# Side-chain replacements in a minibinder against cofilin

The target was cofilin from Ajellomycetaceae.

Target sequence: MNATNDLRFKDLKYIIFKISDDKTQIVVEDSSKDTDYEAFRTKLVEAKDSKGKPAPRYALYDGEFDLGSEGIRKKIIFISWVPSDTPTFSSMIYATTRETLKNALNPHVSIHADDKDELEWKTLKEASVKK

Starting binder: SNFELLLMEELVFIVVEFYRAGREDELDEFLEEFSPEVLERIYKVFVRRGADPKIIEKVKEIKERVERRRANQ

In silico complex, binder last:
């Protein structure tokens, strides 16, 4: 499994994952070199299932943070997006699967969000550069 | 993309959790979300591991129920 390596070596800015409709796999839905964070955030929080209902996703984001005199710090950020109105079984499968995927991807930082305000850039920065 | 991660352990875990908690109606509803083909895969995992016969019987029962629904449509 090389999604984190693809982020680093293919210069991808993000990768978005979903659980397949038959619920047996995690697959890549989208990947991009686009550095516009708000475009990524919108794509993630507006994700829909095959019936057009709000749907969860996972993502890896190449976080890049300017620390002034200490330079630029890059952190691989794992995001679990499970909107609060997700149907119960979908929410359960994503919650159960989260640790498995996180362990396979080995990110520096993990964020779980059920509200789009939890995915503001400021939130990612605070999670990534403050301990 | 070439990325793929199979989730059979996670599905099996959820089934076991409903069973252990005595949440039979939720277990039935959960299993009914899957195709007979996926239920067969779940069934084979439980058989291979020597799971509680009651879980094995439940998965088989629901698979047959879903198969009957498909046949009647």

Every structure and binding outcome below was a computed prediction, with no experimental measurement behind it.

## Phe34Leu

The binder's Phe34, in a loop, rested against target Lys23. Compared with the starting design, which served as the first baseline, the Phe34Leu mutant was predicted to bind far worse. Leucine still reached Lys23, but binder Glu29 lost target Phe89 and binder Phe30 lost target Ile93. The larger ring may have helped position these neighbors.

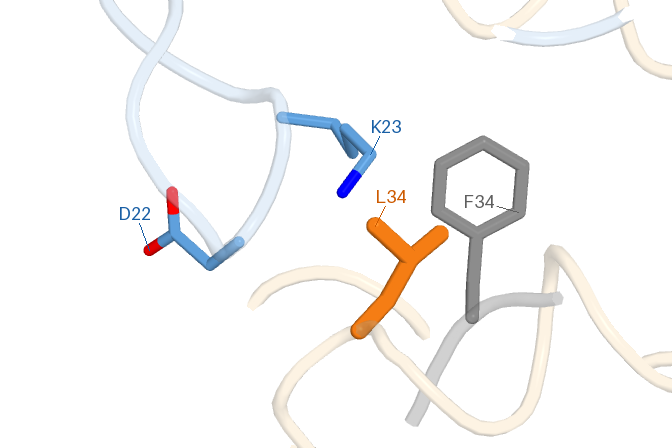
Phe34Leu near target Asp22 and Lys23, with the old side chain gray, the new one orange and target residues blue. Only one of the repeated predictions is pictured each time, with dashes for its possible hydrogen bonds; only those that persist from model to model count as bonds in the text.

## Glu29Asp

Glu29, in the binder's second helix, lay against target Phe89. Replacing it with aspartate lowered the predicted affinity. The shorter side chain kept both the negative charge and the Phe89 contact, so the contacts left this loss unexplained.

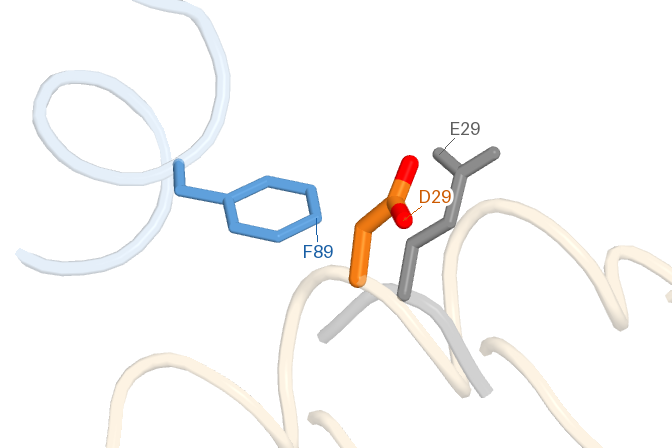
Glu29Asp beside target Phe89.

## Arg41Thr

Arg41, in the binder's third helix, only grazed target Thr24. With threonine there, computed affinity was lower. Thr41 had no stable target contact, while binder Leu11 gained Thr24 and binder Glu10 lost target Thr97. A short, β-branched residue may have suited this helix less well than arginine.

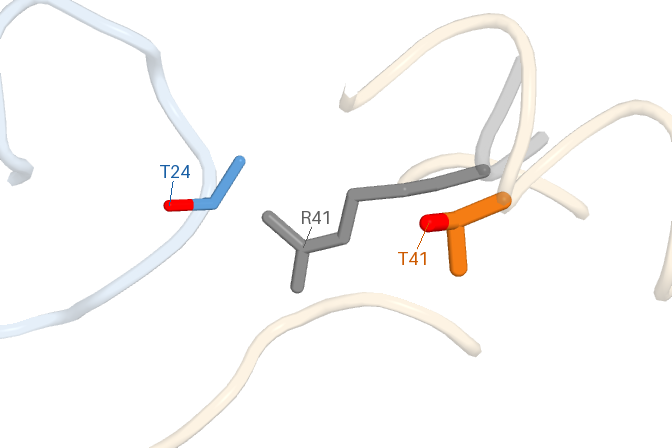
Arg41Thr near target Thr24.

## Leu7Ile

Leu7, in the loop before the binder's first helix, touched target Ile19, Thr24, Gln25, Ile26 and Thr97, and made a backbone hydrogen bond with Thr24. Leu7Ile yielded a tighter binder in the prediction and became the baseline.

Isoleucine kept all these interactions and added target Lys23. Binder Phe34 gained target Phe89, while Leu6 and Glu29 lost their packing on target Gln25 and Phe89, respectively. Branching nearer the backbone probably fitted this site better and may have favored an extended chain.

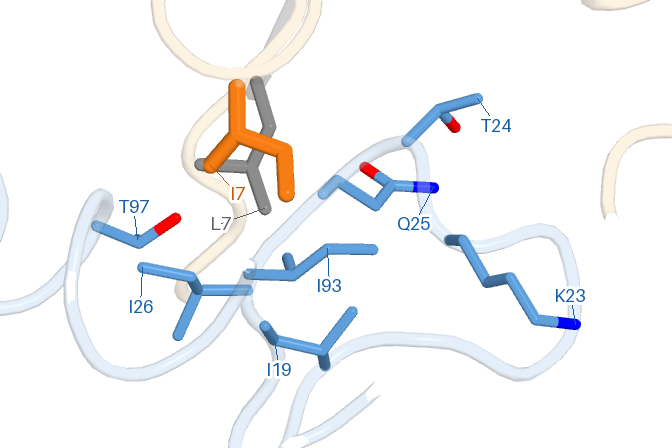
Leu7Ile among target Ile19, Lys23, Thr24, Gln25, Ile26, Ile93 and Thr97.

## Phe30Met

In the baseline, second-helix Phe30 covered target Phe89, Met92 and Ile93. The Phe30Met mutant's predicted binding was judged worse. Methionine retained only Phe89, and the binder's first helix gained contacts with that residue while losing some with target Thr96 and Thr97. A flexible chain apparently covered this hydrophobic patch less well than a broad ring.

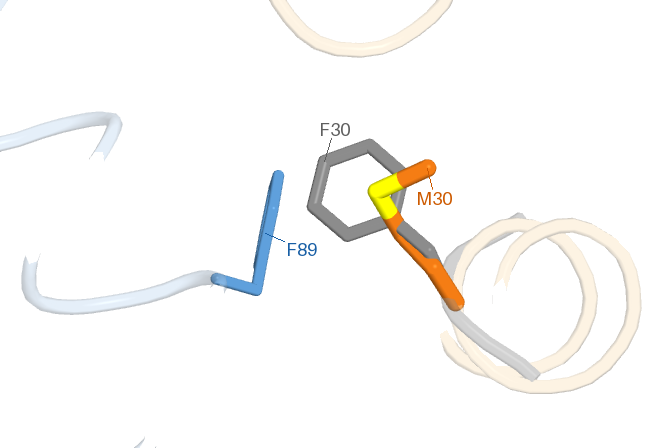
Phe30Met beside target Phe89, with the old binder overlaid on the new pose.

## Glu29Ala

Binder Glu29 had no persistent target contact in the current baseline. Replacing it with alanine left predicted affinity about the same, and Glu29 was kept. Alanine made no stable contact either, so the charge seemed dispensable here. Aspartate's earlier cost might have reflected its poorer helix propensity, although it was tried on a different baseline.

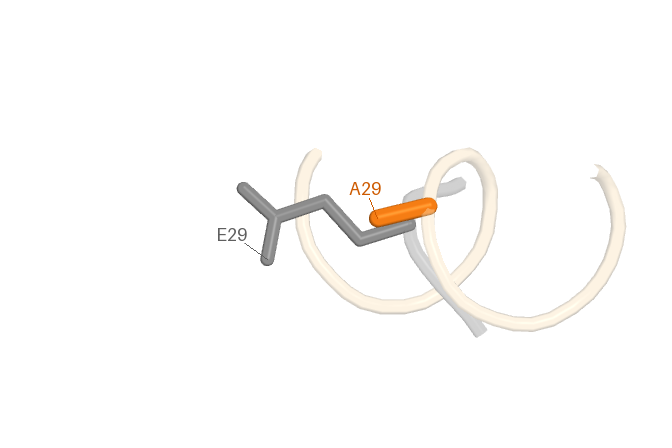
Glu29Ala, with no target residue close enough to be drawn.

## Phe18Val

Phe18, in the binder's first helix, leaned on target Met92. Once valine took its place, modelled affinity was essentially unchanged, and the baseline stood. Val18 only brushed Met92, and binder Arg41 lost its packing on target Thr24. The ring's contact probably contributed little.

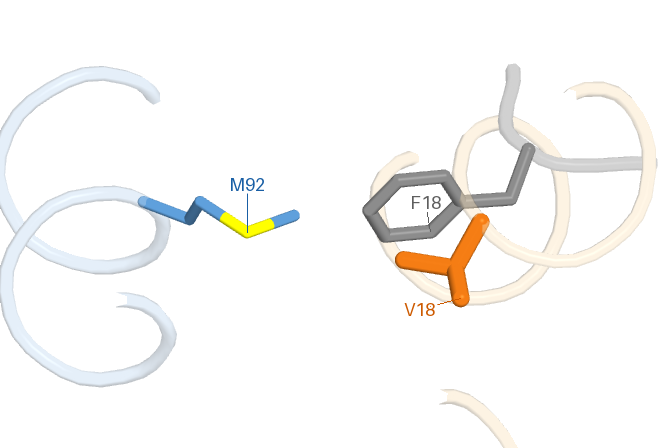
Phe18Val near target Met92.

## Ile7Thr

Binder Ile7 contacted target Ile19, the stretch from Lys23 to Ile26, and Thr97. Ile7Thr yielded a far weaker binder in the prediction. No reliable pose emerged, so new contacts could not be assigned. Threonine preserved β-branching but was smaller and polar, suggesting that branching alone was insufficient.

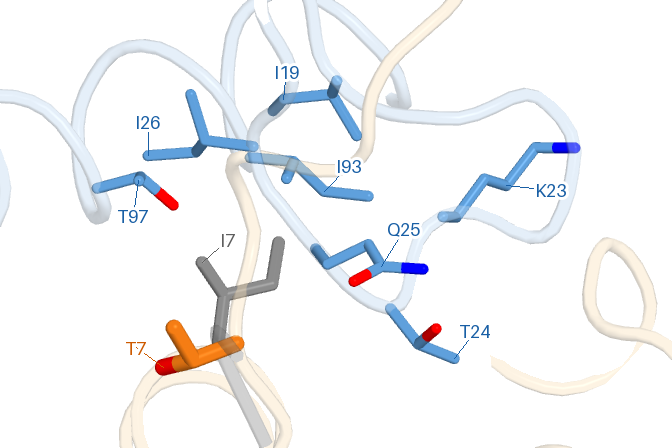
Ile7Thr overlaid on the earlier pose, among target Ile19, Lys23 to Ile26, Ile93 and Thr97.

## Ile7Ala

Alanine was next tried for binder Ile7, whose side chain lay against target Ile19 and Ile26, among others. This mutant's predicted binding was judged far worse than the baseline's. It too lacked a dependable pose. Alanine could in principle still form the backbone hydrogen bond, so the missing hydrophobic bulk was the likely cause.

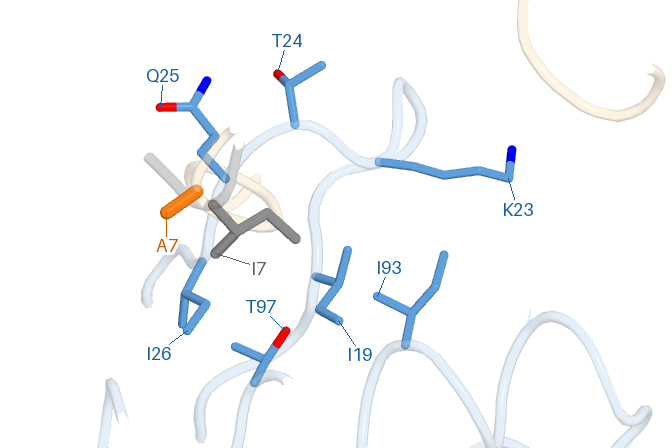
Ile7Ala overlaid on the earlier pose, among target Ile19, Lys23 to Ile26, Ile93 and Thr97.

## Leu6Ile

The binder's loop residue Leu6 made only glancing contact with target Thr24 and Gln25. Isoleucine kept the computed affinity roughly level and was not adopted. It settled against Gln25, but hydrophobic contact with this polar residue apparently added little.

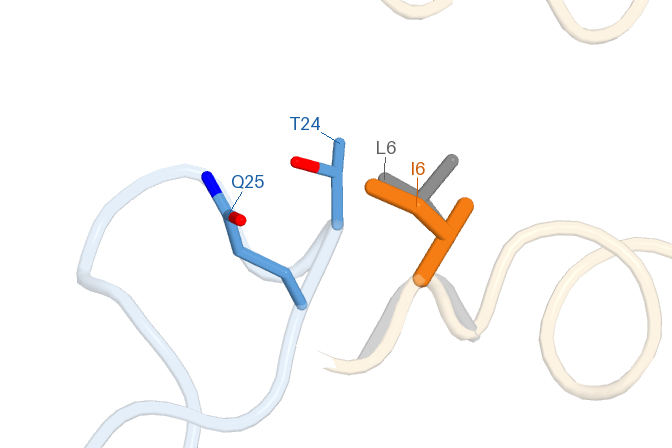
Leu6Ile beside target Thr24 and Gln25.

## Leu6Met

The same binder leucine, skimming target Thr24 and Gln25, was then replaced with methionine. Predicted affinity was again about the same, so Leu6 stayed. Methionine packed against both residues, showing that added contacts need not improve a design.

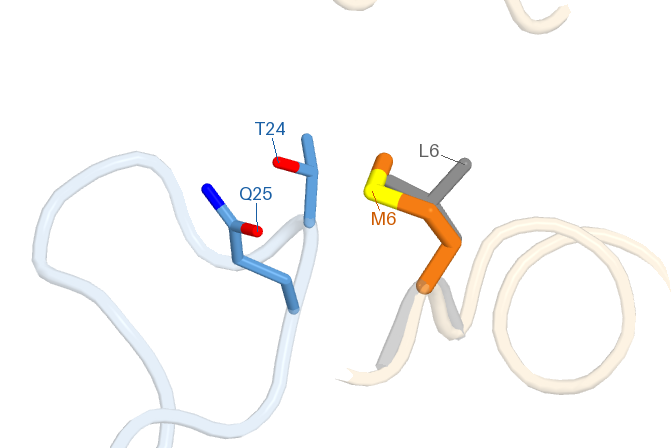
Leu6Met beside target Thr24 and Gln25.

## Leu11Arg

Leu11, in the binder's first helix, sat against target Ile93. Leu11Arg yielded a much looser binder in the model. Arginine merely grazed target Ile93, Thr96, Thr97 and Thr100. Binder Glu33 and Phe34 also lost target Phe89, and Arg41 lost target Thr24. A long, charged side chain probably fitted poorly against the nonpolar Ile93.

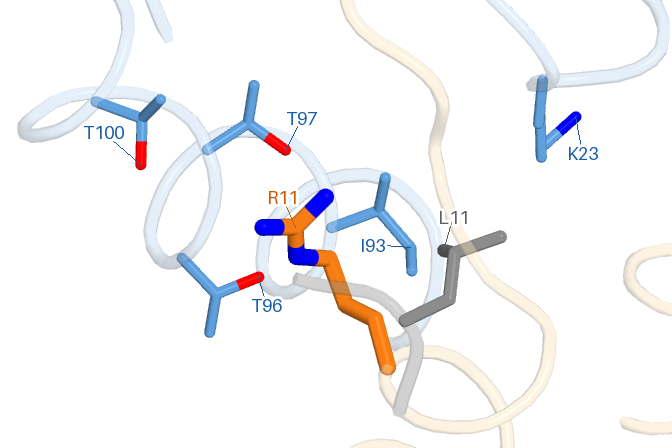
Leu11Arg near target Lys23, Ile93, Thr96, Thr97 and Thr100.

## Leu11Trp

Tryptophan was then substituted for binder Leu11, opposite target Ile93. Against the baseline, predicted binding was judged far worse. Trp11 touched Ile93 and target Lys23, and hydrogen-bonded to the Lys23 backbone. However, binder Ile7 traded target Thr97 for Ile93, Phe30 lost Ile93, and Val38 lost target Thr24. The bulky ring seemed to displace its neighbors, outweighing the new bond.

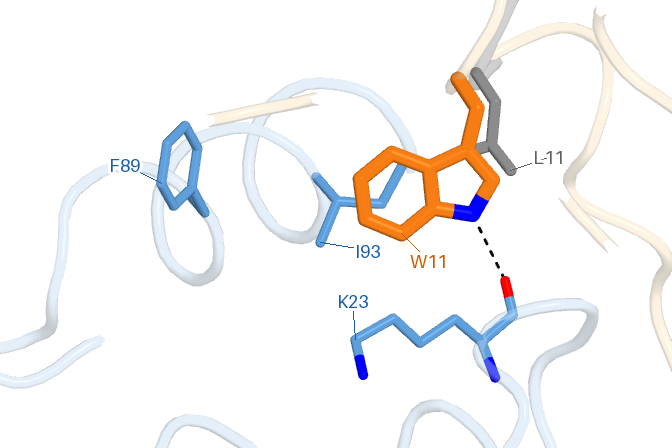
Leu11Trp among target Lys23, Phe89 and Ile93.

## Leu5Tyr

Binder Leu5, in the opening loop, touched target Ile26 and Leu101 and formed a backbone hydrogen bond with Ile26. Tyrosine lowered the predicted affinity. It kept both Ile26 interactions but exchanged Leu101 for target Thr100, while binder Ile7 lost target Thr97. The larger, more polar ring probably could not nestle against Leu101 as leucine had.

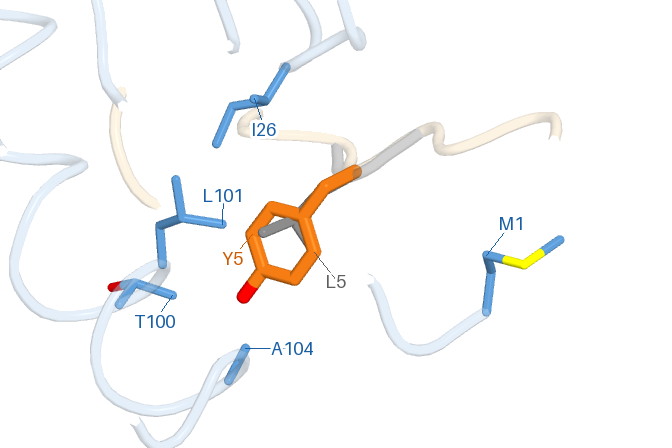
Leu5Tyr near target Met1, Ile26, Thr100, Leu101 and Ala104.

## Leu11Phe

Binder Leu11, the partner of target Ile93, was next replaced with phenylalanine. With this ring in the sequence, computed affinity was far lower. No trustworthy pose was obtained. Together with arginine and tryptophan, this suggested too little room for anything much larger than leucine, even a purely hydrophobic residue.

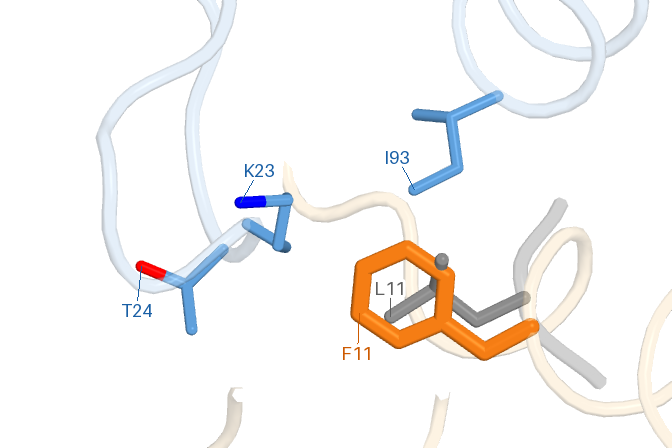
Leu11Phe near target Lys23, Thr24 and Ile93.

## Ile14Gly

Ile14, in the binder's first helix, bridged target Met92, Ile93 and Thr96. Ile14Gly yielded a far weaker binder in the prediction. Glycine scarcely reached target Phe89 and Met92. Contacts shifted widely, with binder Phe18 gaining target Thr88 and Phe89, and Phe30 losing Ile93. Removing the side chain probably left a cavity and may also have destabilized the helix.

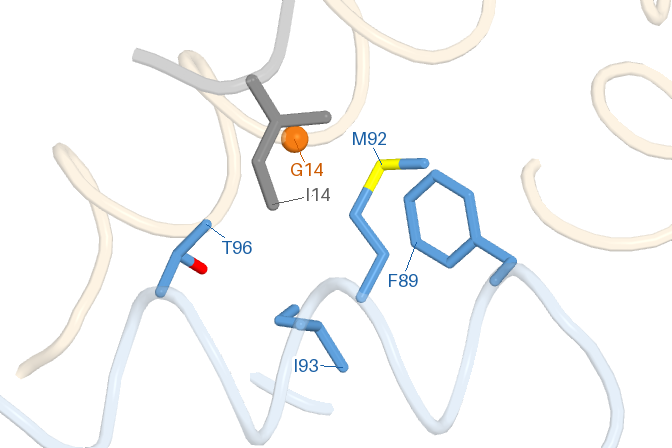
Ile14Gly opposite target Phe89, Met92, Ile93 and Thr96.

## Glu4Asp

Glu4, in the binder's opening loop, lightly touched target Gln25, Ile26 and Val27. The Glu4Asp mutant's predicted binding was judged better, and it became the baseline, with Ile7 retained.

Aspartate made the same faint contacts. Elsewhere, binder Phe18 and Glu29 gained target Phe89, Phe34 lost it, and Ile7 lost target Thr97. These shifts did not clearly explain the gain, though the shorter side chain may have suited the loop's conformation.

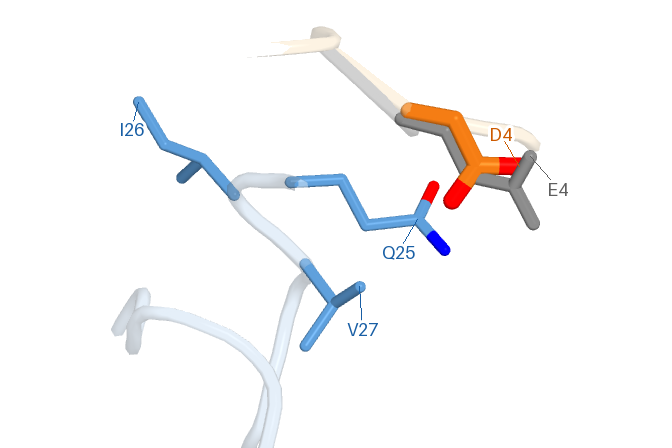
Glu4Asp beside target Gln25, Ile26 and Val27.

## Phe3Tyr

The binder's loop residue Phe3 lay against target Met1, Phe17, Ile26, Val28 and Leu101. Tyrosine left modelled affinity about unchanged and was not carried forward. It kept Met1 and Val28, gained target Asn2, Ala3 and Asp6, and hydrogen-bonded to Asp6. It lost Phe17, Ile26 and Leu101, and binder Leu5 also lost Leu101. The new interactions seemingly offset the lost hydrophobic packing.

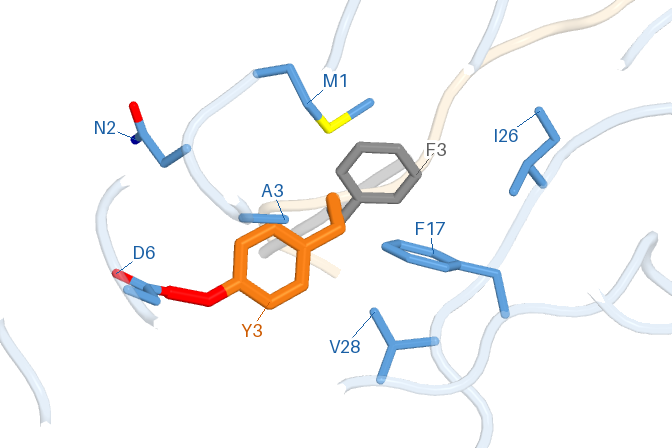
Phe3Tyr among target Met1, Asn2, Ala3, Asp6, Phe17, Ile26 and Val28.

## Ile7Leu

Binder Ile7 now touched target Ile19 and Lys23 through Ile26, with its backbone bond to Thr24 intact. Once leucine was restored, predicted affinity was far lower, and the model gave no credible pose. This supported a preference for isoleucine's shape. Yet leucine had held a pose in the starting design, so the size of the loss was unexplained and may have depended on binder Asp4.

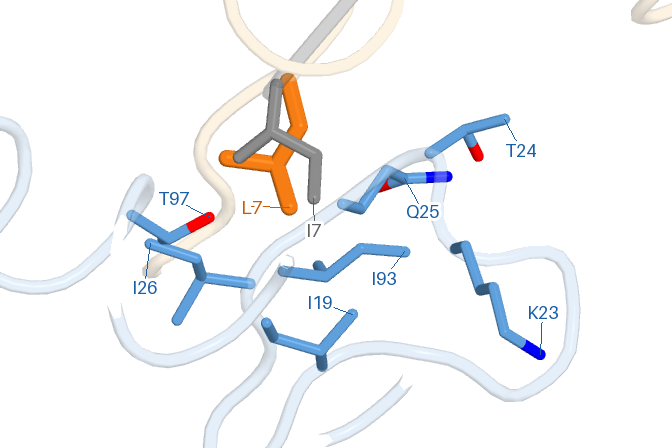
Ile7Leu overlaid on the earlier pose, among target Ile19, Lys23 to Ile26, Ile93 and Thr97.

## The final design and what the predictions favored

The best design carried Leu7Ile and Glu4Asp. It had a confidently modelled interface and was predicted to bind far better than the starting design.

Final binder: SNFDLLIMEELVFIVVEFYRAGREDELDEFLEEFSPEVLERIYKVFVRRGADPKIIEKVKEIKERVERRRANQ

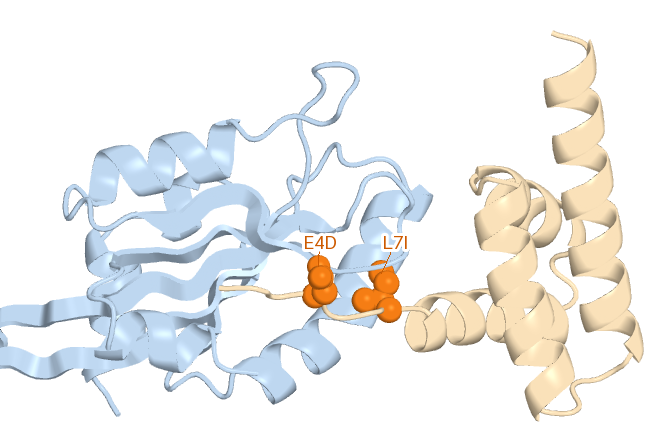
The final complex, with the target pale blue, the binder pale orange and the side chains at Asp4 and Ile7 as orange spheres.

The predictions favored a binder that gripped two parts of cofilin. Along target Thr24 to Ile26, the binder's opening loop made backbone hydrogen bonds through positions 5 and 7. Position 7 was best served by isoleucine, which was both hydrophobic and β-branched. Leucine at position 5 reached target Leu101, position 3 accepted phenylalanine or tyrosine, and position 4 favored aspartate over glutamate.

On the target helix bearing Phe89, Met92, Ile93 and Thr96, the predictions favored closely fitted hydrophobic side chains: binder Leu11, Ile14 and Phe30. Binder Glu10 added a hydrogen bond to target Thr100, though it was never varied. Phe34 and Arg41 were worth keeping despite their few contacts, whereas positions 6 and 18 tolerated the replacements tried.

The changes to avoid were smaller, polar or differently branched residues at binder position 7, large or charged ones at 11, glycine at 14, tyrosine at 5, aspartate at 29, and loss of the rings at 30 and 34. An extra contact or hydrogen bond brought no predicted gain when it came at the expense of this hydrophobic packing.